# Nanobody changes against a Bacillaceae PD-(D/E)XK endonuclease

The target was a group I intron-associated PD-(D/E)XK endonuclease from Bacillaceae, possibly a single domain of it.

Target sequence: MNEAKKNSHMVGTVSELSVMLEYAKRGYTINLPTTPARYDFIAEKDGRSVKVQVKHGSTFNGERELLGFSKTPYNKRDVDVIAMFDSNDGTIYYIPTDHVEGMTSIRLRIEPYLYSVKSEKALIAEHYKKFIG

Starting nanobody, numbered sequentially along the chain: QVQLVQSGGGLVQAGGSLRLSCAASVRLDSGTFMGWYRQAPGKQRELVADILKDGNARYADSGKGRFTISRDNAKNTVYLQMNRLKPEDTAVYYCHARNAPKPDDEAWGQGTQVTVSS

The predicted pose of the binder on its target:
């Protein structure tokens, strides 16, 4: 495995663990699927269950958006929340799946772009900071 | 390591059109986006447009309504259609590809000159 591929794998693992930690700190039981599933884990508390899919998002210099990708379209039947982890500062954004239903990419805008830029499907990150349990 | 092969560009009269092409040497994964930046003399390199594998695109206002980015995933190629060109569009145009999960994993083309005469 080359260095770039190895680093990508570890970044995904860190994102998943970080999001699970946030749910665990809030008293949720973390349930990991033993067979393939579209969600990464189920968080359970007080008789409620939340199917969470984690996405690693990163920004690069001069670009103030996070990008998330899926091989299959996001579907609210299979996943309740998409949690995007910003590896730069550890912020987690909680996106209800119905806000990205049928999409395979997410553009989450952290700050106004440095240049006037138009994106048809960008989400505004400030609207997604609130924890979803 | 991704290699980017640019084609297109050249000299055109104001109001004319050009189509830029950029082909990646290898198949790009779903997290990779491609696009163009441009740099005029004495100015900083600026985004023109980029596009994700699923067609999710963004455009700089400088080409608003005149430029269209598109992507042919089967050919690993991205296109920039530039219509109603203005002398202000004169610049070296650079193709860019980046793997979003690995932001340091990026490639740039060699650049192509676009010159728009008045």
């Amino acid at each position: 495995m080359n260095e770039a591929k190895k680093n990508s794998h570890m970044v995904g693992t860190v994102s998943e663990l970080s999001v699970m930690l946030e749910y665990a700190k809030r008293g949720y039981t973390i349930n990991l699927p033993t067979t393939p599933a579209r969600y990464d884990f189920i968080a359970e508390k007080d008789g409620r269950s939340v199917k969470v899919q984690v996405k690693h998002g990163s920004t690069f210099n001069g670009e103030r958006e996070l990008l998330g990708f899926s091989k299959t379209p996001y579907n609210k039947r299979d996943v309740d929340v998409i949690a995007m982890f910003d590896s730069n500062d550890g912020t987690i954004y909680y996106i209800p799946t119905d806000h990205v239903e049928g999409m395979t990419s997410i553009r989450l805008r952290i700050e106004p772009y440095l240049y006037s830029v138009k994106s048809e499907k960008a989400l505004i990150a400030e609207h997604y900071k609130k924890f979803i349990g | 390591q991704v290699q980017l092969v640019q084609s297109g560009g050249g000299l055109v009269q104001a109001g004319g059109s050009l189509r830029l092409s950029c082909a990646a040497s290898v198949r790009l994964d779903s997290g990779t986006f491609m696009g163009w930046y441009r740099q005029a003399p004495g100015k900083q390199r600026e985004l023109v447009a980029d596009i994700l594998k699923d067609g999710n695109a963004r455009y700089a206002d400088s080409g608003k309504g005149r430029f269209t980015i598109s992507r042919d995933n089967a050919k690993n190629t991205v296109y920039l259609q530039m219509n109603r060109l203005k002398p202000e569009d004169t610049a070296v145009y650079y193709c860019h590809a980046r793997n979003a999960p690995k932001p340091d994993d990026e490639a740039w083309g060699q650049g192509t000159q676009v010159t728009v005469s008045s």

All structures and shifts in binding described here were computed, and none was checked by experiment.

## CDR1 and CDR2

Round 1 tried S30F in CDR1, which gave a poorer predicted binder than the starting nanobody. Neither the small, polar serine nor the bulky phenylalanine yielded a reliable pose on the target, so contacts could not explain the difference. The starting sequence remained the parent.

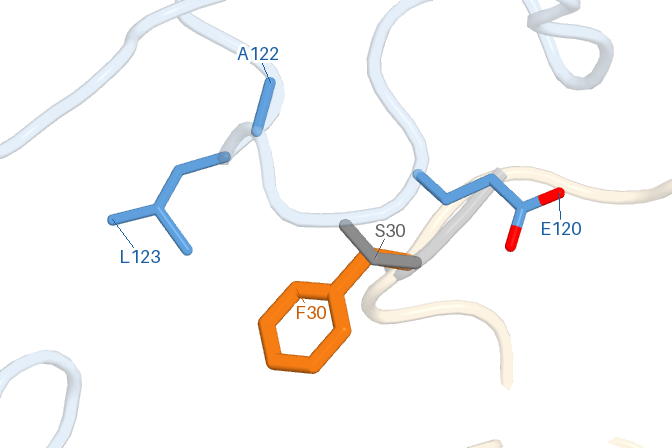
S30F near target Glu120, Ala122 and Leu123, with the old binder laid onto the new pose, the old side chain gray, the new one orange and target residues blue. Dashes in these pictures mark polar contacts in a single prediction; some don't hold up in repeat predictions, and the text doesn't count them.

Round 2 made K53S in CDR2, and the variant outperformed the parent in silico. The nanobody now had a credible pose, although Ser53 itself made no consistent contact with the target. Removing a long, positively charged side chain may have let neighbouring residues settle against the surface. K53S was carried forward.

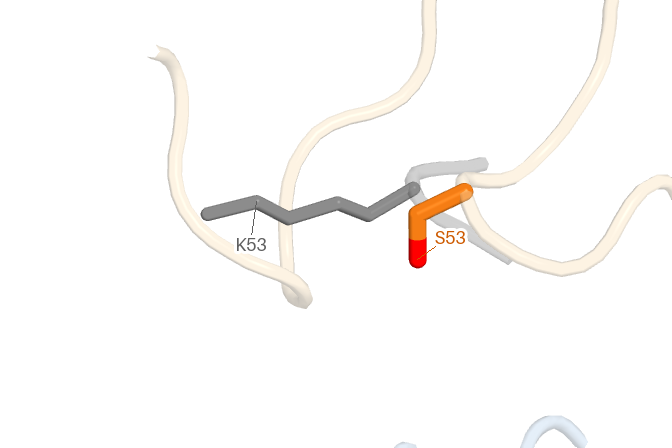
K53S, with no target residue close enough to be drawn.

In round 3, D50L in CDR2 was predicted to be very harmful. The parent's Asp50 formed a salt bridge with Arg107, on a target strand, whereas the leucine variant could not be placed with confidence. Leucine is similar in size but cannot pair with a positive charge, which probably accounted for the loss. Asp50 stayed.

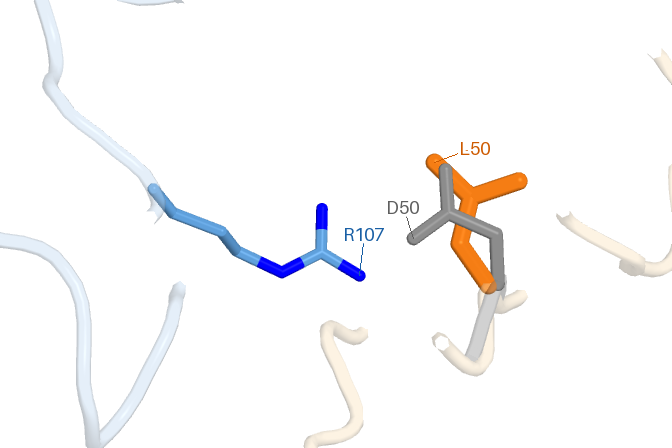
D50L beside target Arg107, with the variant laid onto the earlier design's pose.

N56L, in round 4, left the nanobody much less likely to bind, by the model. Asn56 in CDR2 had hydrogen-bonded to target Ser105 and Arg107, made a backbone hydrogen bond with Arg107, and rested against Arg107 and Lys121. With leucine there was no dependable pose. This polar patch seemed to need the amide's hydrogen bonds, which a hydrocarbon side chain cannot supply, and the change was dropped.

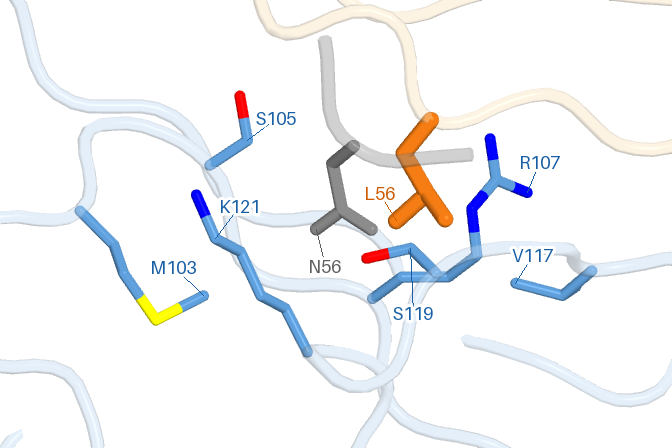
N56L among target Met103, Ser105, Arg107, Val117, Ser119 and Lys121.

Round 5 tested D50E, which underperformed the parent by a wide margin in silico. Glutamate kept the negative charge that Asp50 had offered target Arg107, yet the pose became uncertain, as it had with leucine. Together the two results suggested that reach mattered as well as charge, with one extra methylene enough to misplace the carboxylate. The parent was kept.

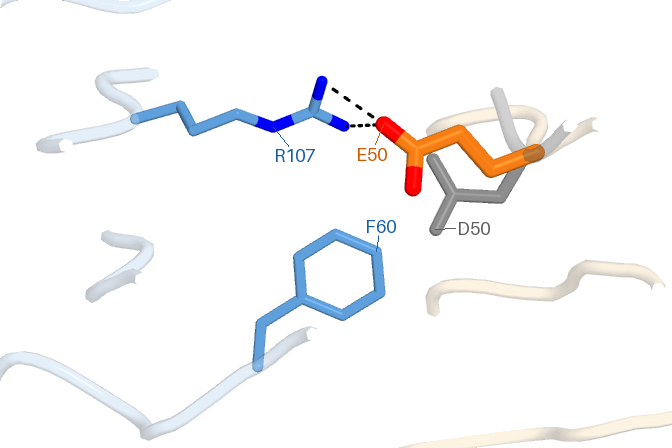
D50E near target Phe60 and Arg107.

## CDR3 and the patch around target Phe60, Leu67 and Phe69

Round 6 introduced R98W in CDR3, a change predicted to be harmful. Arg98 had lain against target Phe60, and tryptophan spread across Ser58, Thr59, Phe60 and Leu67. Meanwhile, the binder's Phe33 lost its contact with Leu67. The large indole may have displaced an existing contact while also giving up a useful charge. It was not adopted.

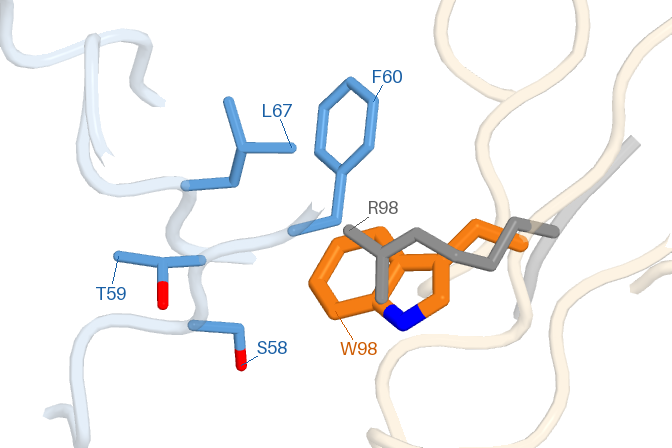
R98W against target Ser58, Thr59, Phe60 and Leu67.

Round 7 combined D54S + R98W and produced a far poorer predicted binder than the parent. Asp54 in CDR2 had hydrogen-bonded to target Thr104 and Ser105, including the Ser105 backbone, while Arg98 had touched Phe60. The variant had no trustworthy pose. Since R98W alone had cost less and retained a pose, the shorter, neutral Ser54 probably added to the damage, though it was never tested separately. Both changes were discarded.

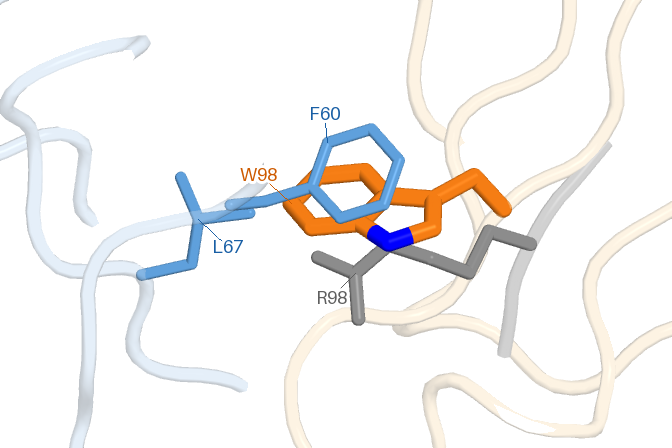
R98W near target Phe60 and Leu67, with the variant laid onto the earlier design's pose.

With P101Y in round 8, the nanobody became more likely to bind, by the model. Pro101 in CDR3 had only grazed target Ser8, whereas tyrosine packed against His56 and Phe69 on the target's strands. An aromatic ring plausibly suited these flat side chains, and removing proline may also have freed the loop to reach them. This variant, carrying K53S + P101Y, became the parent.

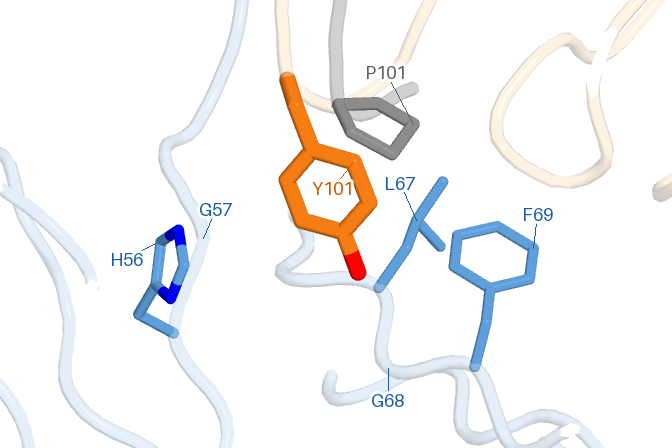
P101Y beside target His56, Gly57, Leu67, Gly68 and Phe69.

Round 9 changed the same position with Y101D, and the result was a much poorer predicted binder. The ring's contacts with target His56 and Phe69 gave way to a backbone hydrogen bond with Ser8, and the binder's Ala100 came away from Leu67. A short, charged side chain apparently could not hold the loop on this largely nonpolar patch. Tyr101 was retained.

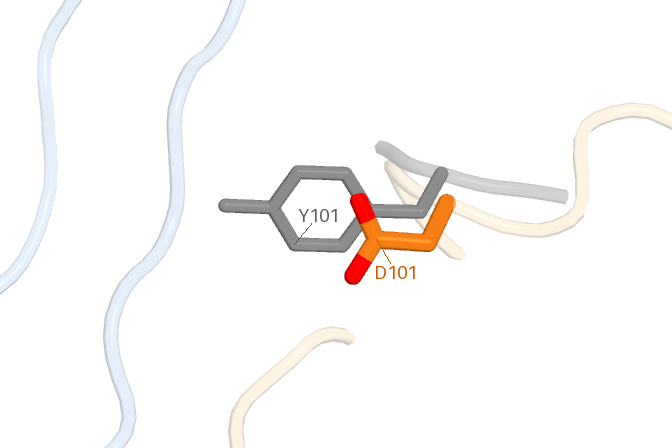
Y101D, with the old binder laid onto the new pose and no target residue close enough to be drawn.

A100F, in round 10, underperformed in silico. Ala100 in CDR3 already sat against target Leu67 and Phe69, and phenylalanine extended this to Ser58 and Phe60. Elsewhere, binder Asp54 gained a hydrogen bond to the backbone of target Thr104, and binder Asp50 moved away from the like-charged Glu63. However, the binder's Leu52 lost Leu67 and its Tyr101 lost Phe69. As in round 6, a bigger side chain seemed to gain contacts at its neighbours' expense, and the parent stood.

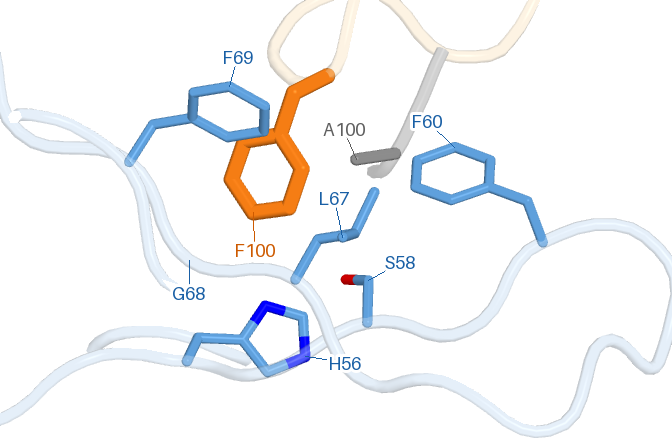
A100F among target His56, Ser58, Phe60, Leu67, Gly68 and Phe69.

## The charged centre and its margins

Round 11 paired F33V + Y59Q, and the variant strongly outperformed the parent in silico. In CDR1, Phe33 had packed against target Leu67, which the smaller valine only brushed. In CDR2, Gln59 kept the backbone-to-backbone hydrogen bond that Tyr59 had made with target Lys118. The binder's Arg98 gained a salt bridge with target Glu65, while also coming near the positive Arg107.

Trimming position 33 may have made room for that rearrangement, but neither change was tested alone, so the credit belonged to the pair. Both entered the parent.

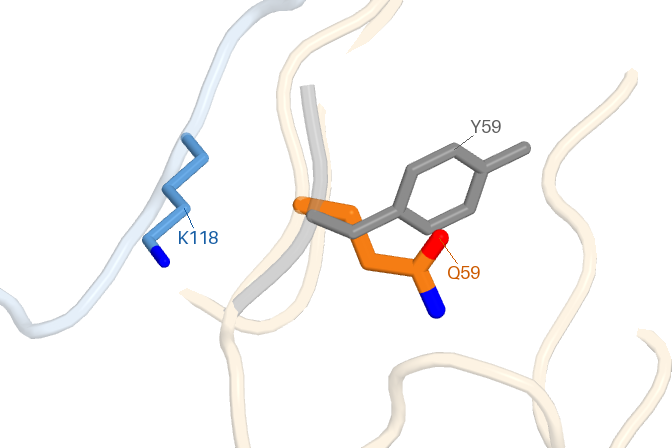
Y59Q beside target Lys118.

In round 12, D50G + R58K in CDR2 made binding far less likely, by the model. Binder Asp50 had paired with target Arg107 while lying near the acidic Glu63 and Glu65. Binder Arg58 did the reverse, forming salt bridges with those glutamates while lying against Arg107 and Ser119. The variant had no convincing pose.

Glycine removed a charge, and lysine kept one but lacked arginine's broad, hydrogen-bonding guanidinium group. Either could have disrupted this interlocking network, and neither was kept.

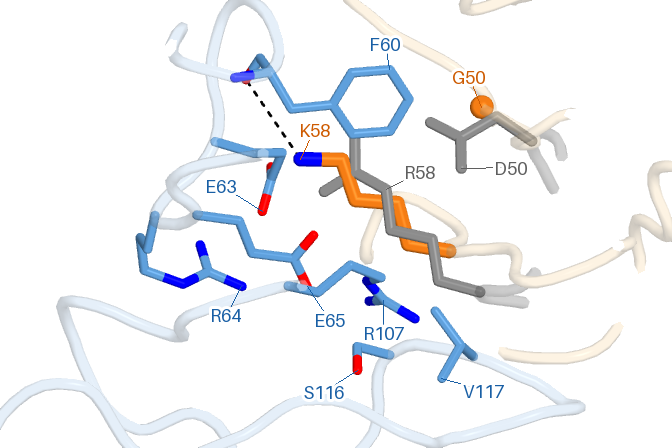
D50G + R58K near target Phe60, Glu63, Arg64, Glu65, Arg107, Ser116 and Val117.

Round 13 tried E106T in CDR3, which was predicted to be harmless but no help. Glu106 had made only glancing contact with target Asn61, and threonine leaned on the adjacent Phe60 instead. Trading one peripheral loop contact for another appeared to matter little, so the parent kept Glu106.

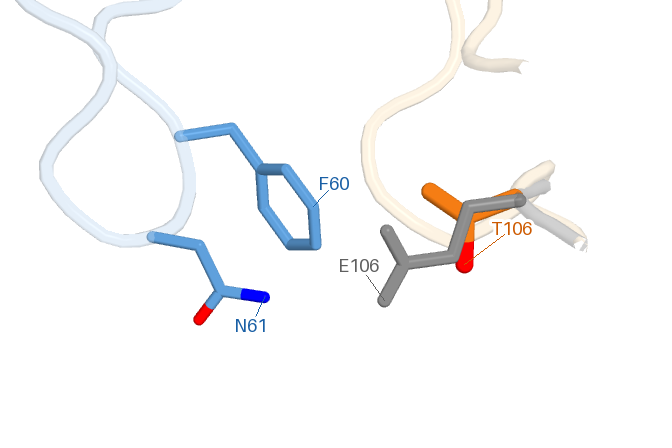
E106T near target Phe60 and Asn61.

S30A, in round 14, left the nanobody about as likely to bind as the parent, by the model. Serine and alanine both just skimmed target Phe69, suggesting that the hydroxyl contributed little at this CDR1 position. The change was not carried forward.

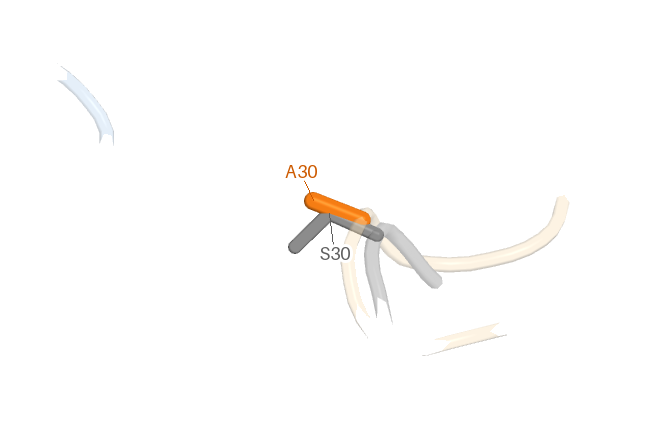
S30A, with no target residue close enough to be drawn.

Round 15 combined D54E + Y101F, which was predicted to be very harmful. Asp54 had hydrogen-bonded to target Thr104 and Ser105, whereas the longer glutamate only skirted Gly102, Met103 and Thr104. Phe101 still packed against target Phe69, as tyrosine had. The binder's Ser53 picked up hydrogen bonds to Thr104 and Ser105, and its Leu52 met Ser105, but its Tyr37 and Arg98 both lost their hold on target Glu63.

These shifts pointed to Glu54 as the likelier cause, although a role for the missing tyrosine hydroxyl could not be excluded. The parent was unchanged.

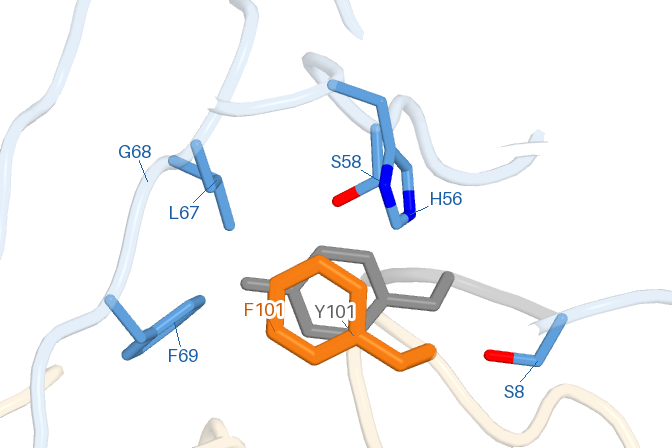
Y101F near target Ser8, His56, Ser58, Leu67, Gly68 and Phe69.

## The design and the surface it covered

The best design came from round 11 and carried F33V + K53S + Y59Q + P101Y. It was a far better predicted binder than the starting nanobody, with a confidently modelled interface.

Its sequence: QVQLVQSGGGLVQAGGSLRLSCAASVRLDSGTVMGWYRQAPGKQRELVADILSDGNARQADSGKGRFTISRDNAKNTVYLQMNRLKPEDTAVYYCHARNAYKPDDEAWGQGTQVTVSS

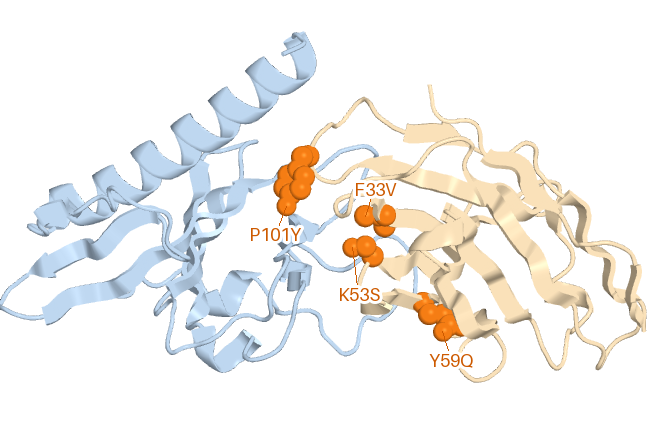
The whole final complex, with the target pale blue, the binder pale orange and the side chains that differ from the start as orange spheres.

The predictions favored precisely placed polar groups at the centre. Binder Asp50 paired with target Arg107, while binder Arg58 and Arg98 paired with Glu63 and Glu65. Binder Asp54 and Asn56 hydrogen-bonded along the target's Thr104, Ser105 and Arg107. Every variant that replaced one of these residues fared worse, including the conservative D50E, although positions 54 and 58 were changed only in combinations.

Against the nonpolar patch, the predictions favored an aromatic ring at binder position 101 for target Phe69, with tyrosine the best supported, and a small Ala100 beside Leu52 to cover Leu67 and Phe69. Binder Pro103 lay on target Phe60. On the other flank, framework Tyr37 and Leu47 packed against target Tyr115, and binder Ala57, Gln59 and Asp61 made backbone hydrogen bonds with target Ser119, Lys118 and Ser116. Of these supporting residues, only position 59 was varied.

The model also preferred serine to lysine at binder position 53, and Val33 with Gln59 as a pair, while tolerating Ala30 and Thr106. It disfavored hydrophobic replacements in the polar network, a longer acid at position 50, an acid at 101, and bulky rings at 98 or 100, whose new contacts came at the cost of existing ones.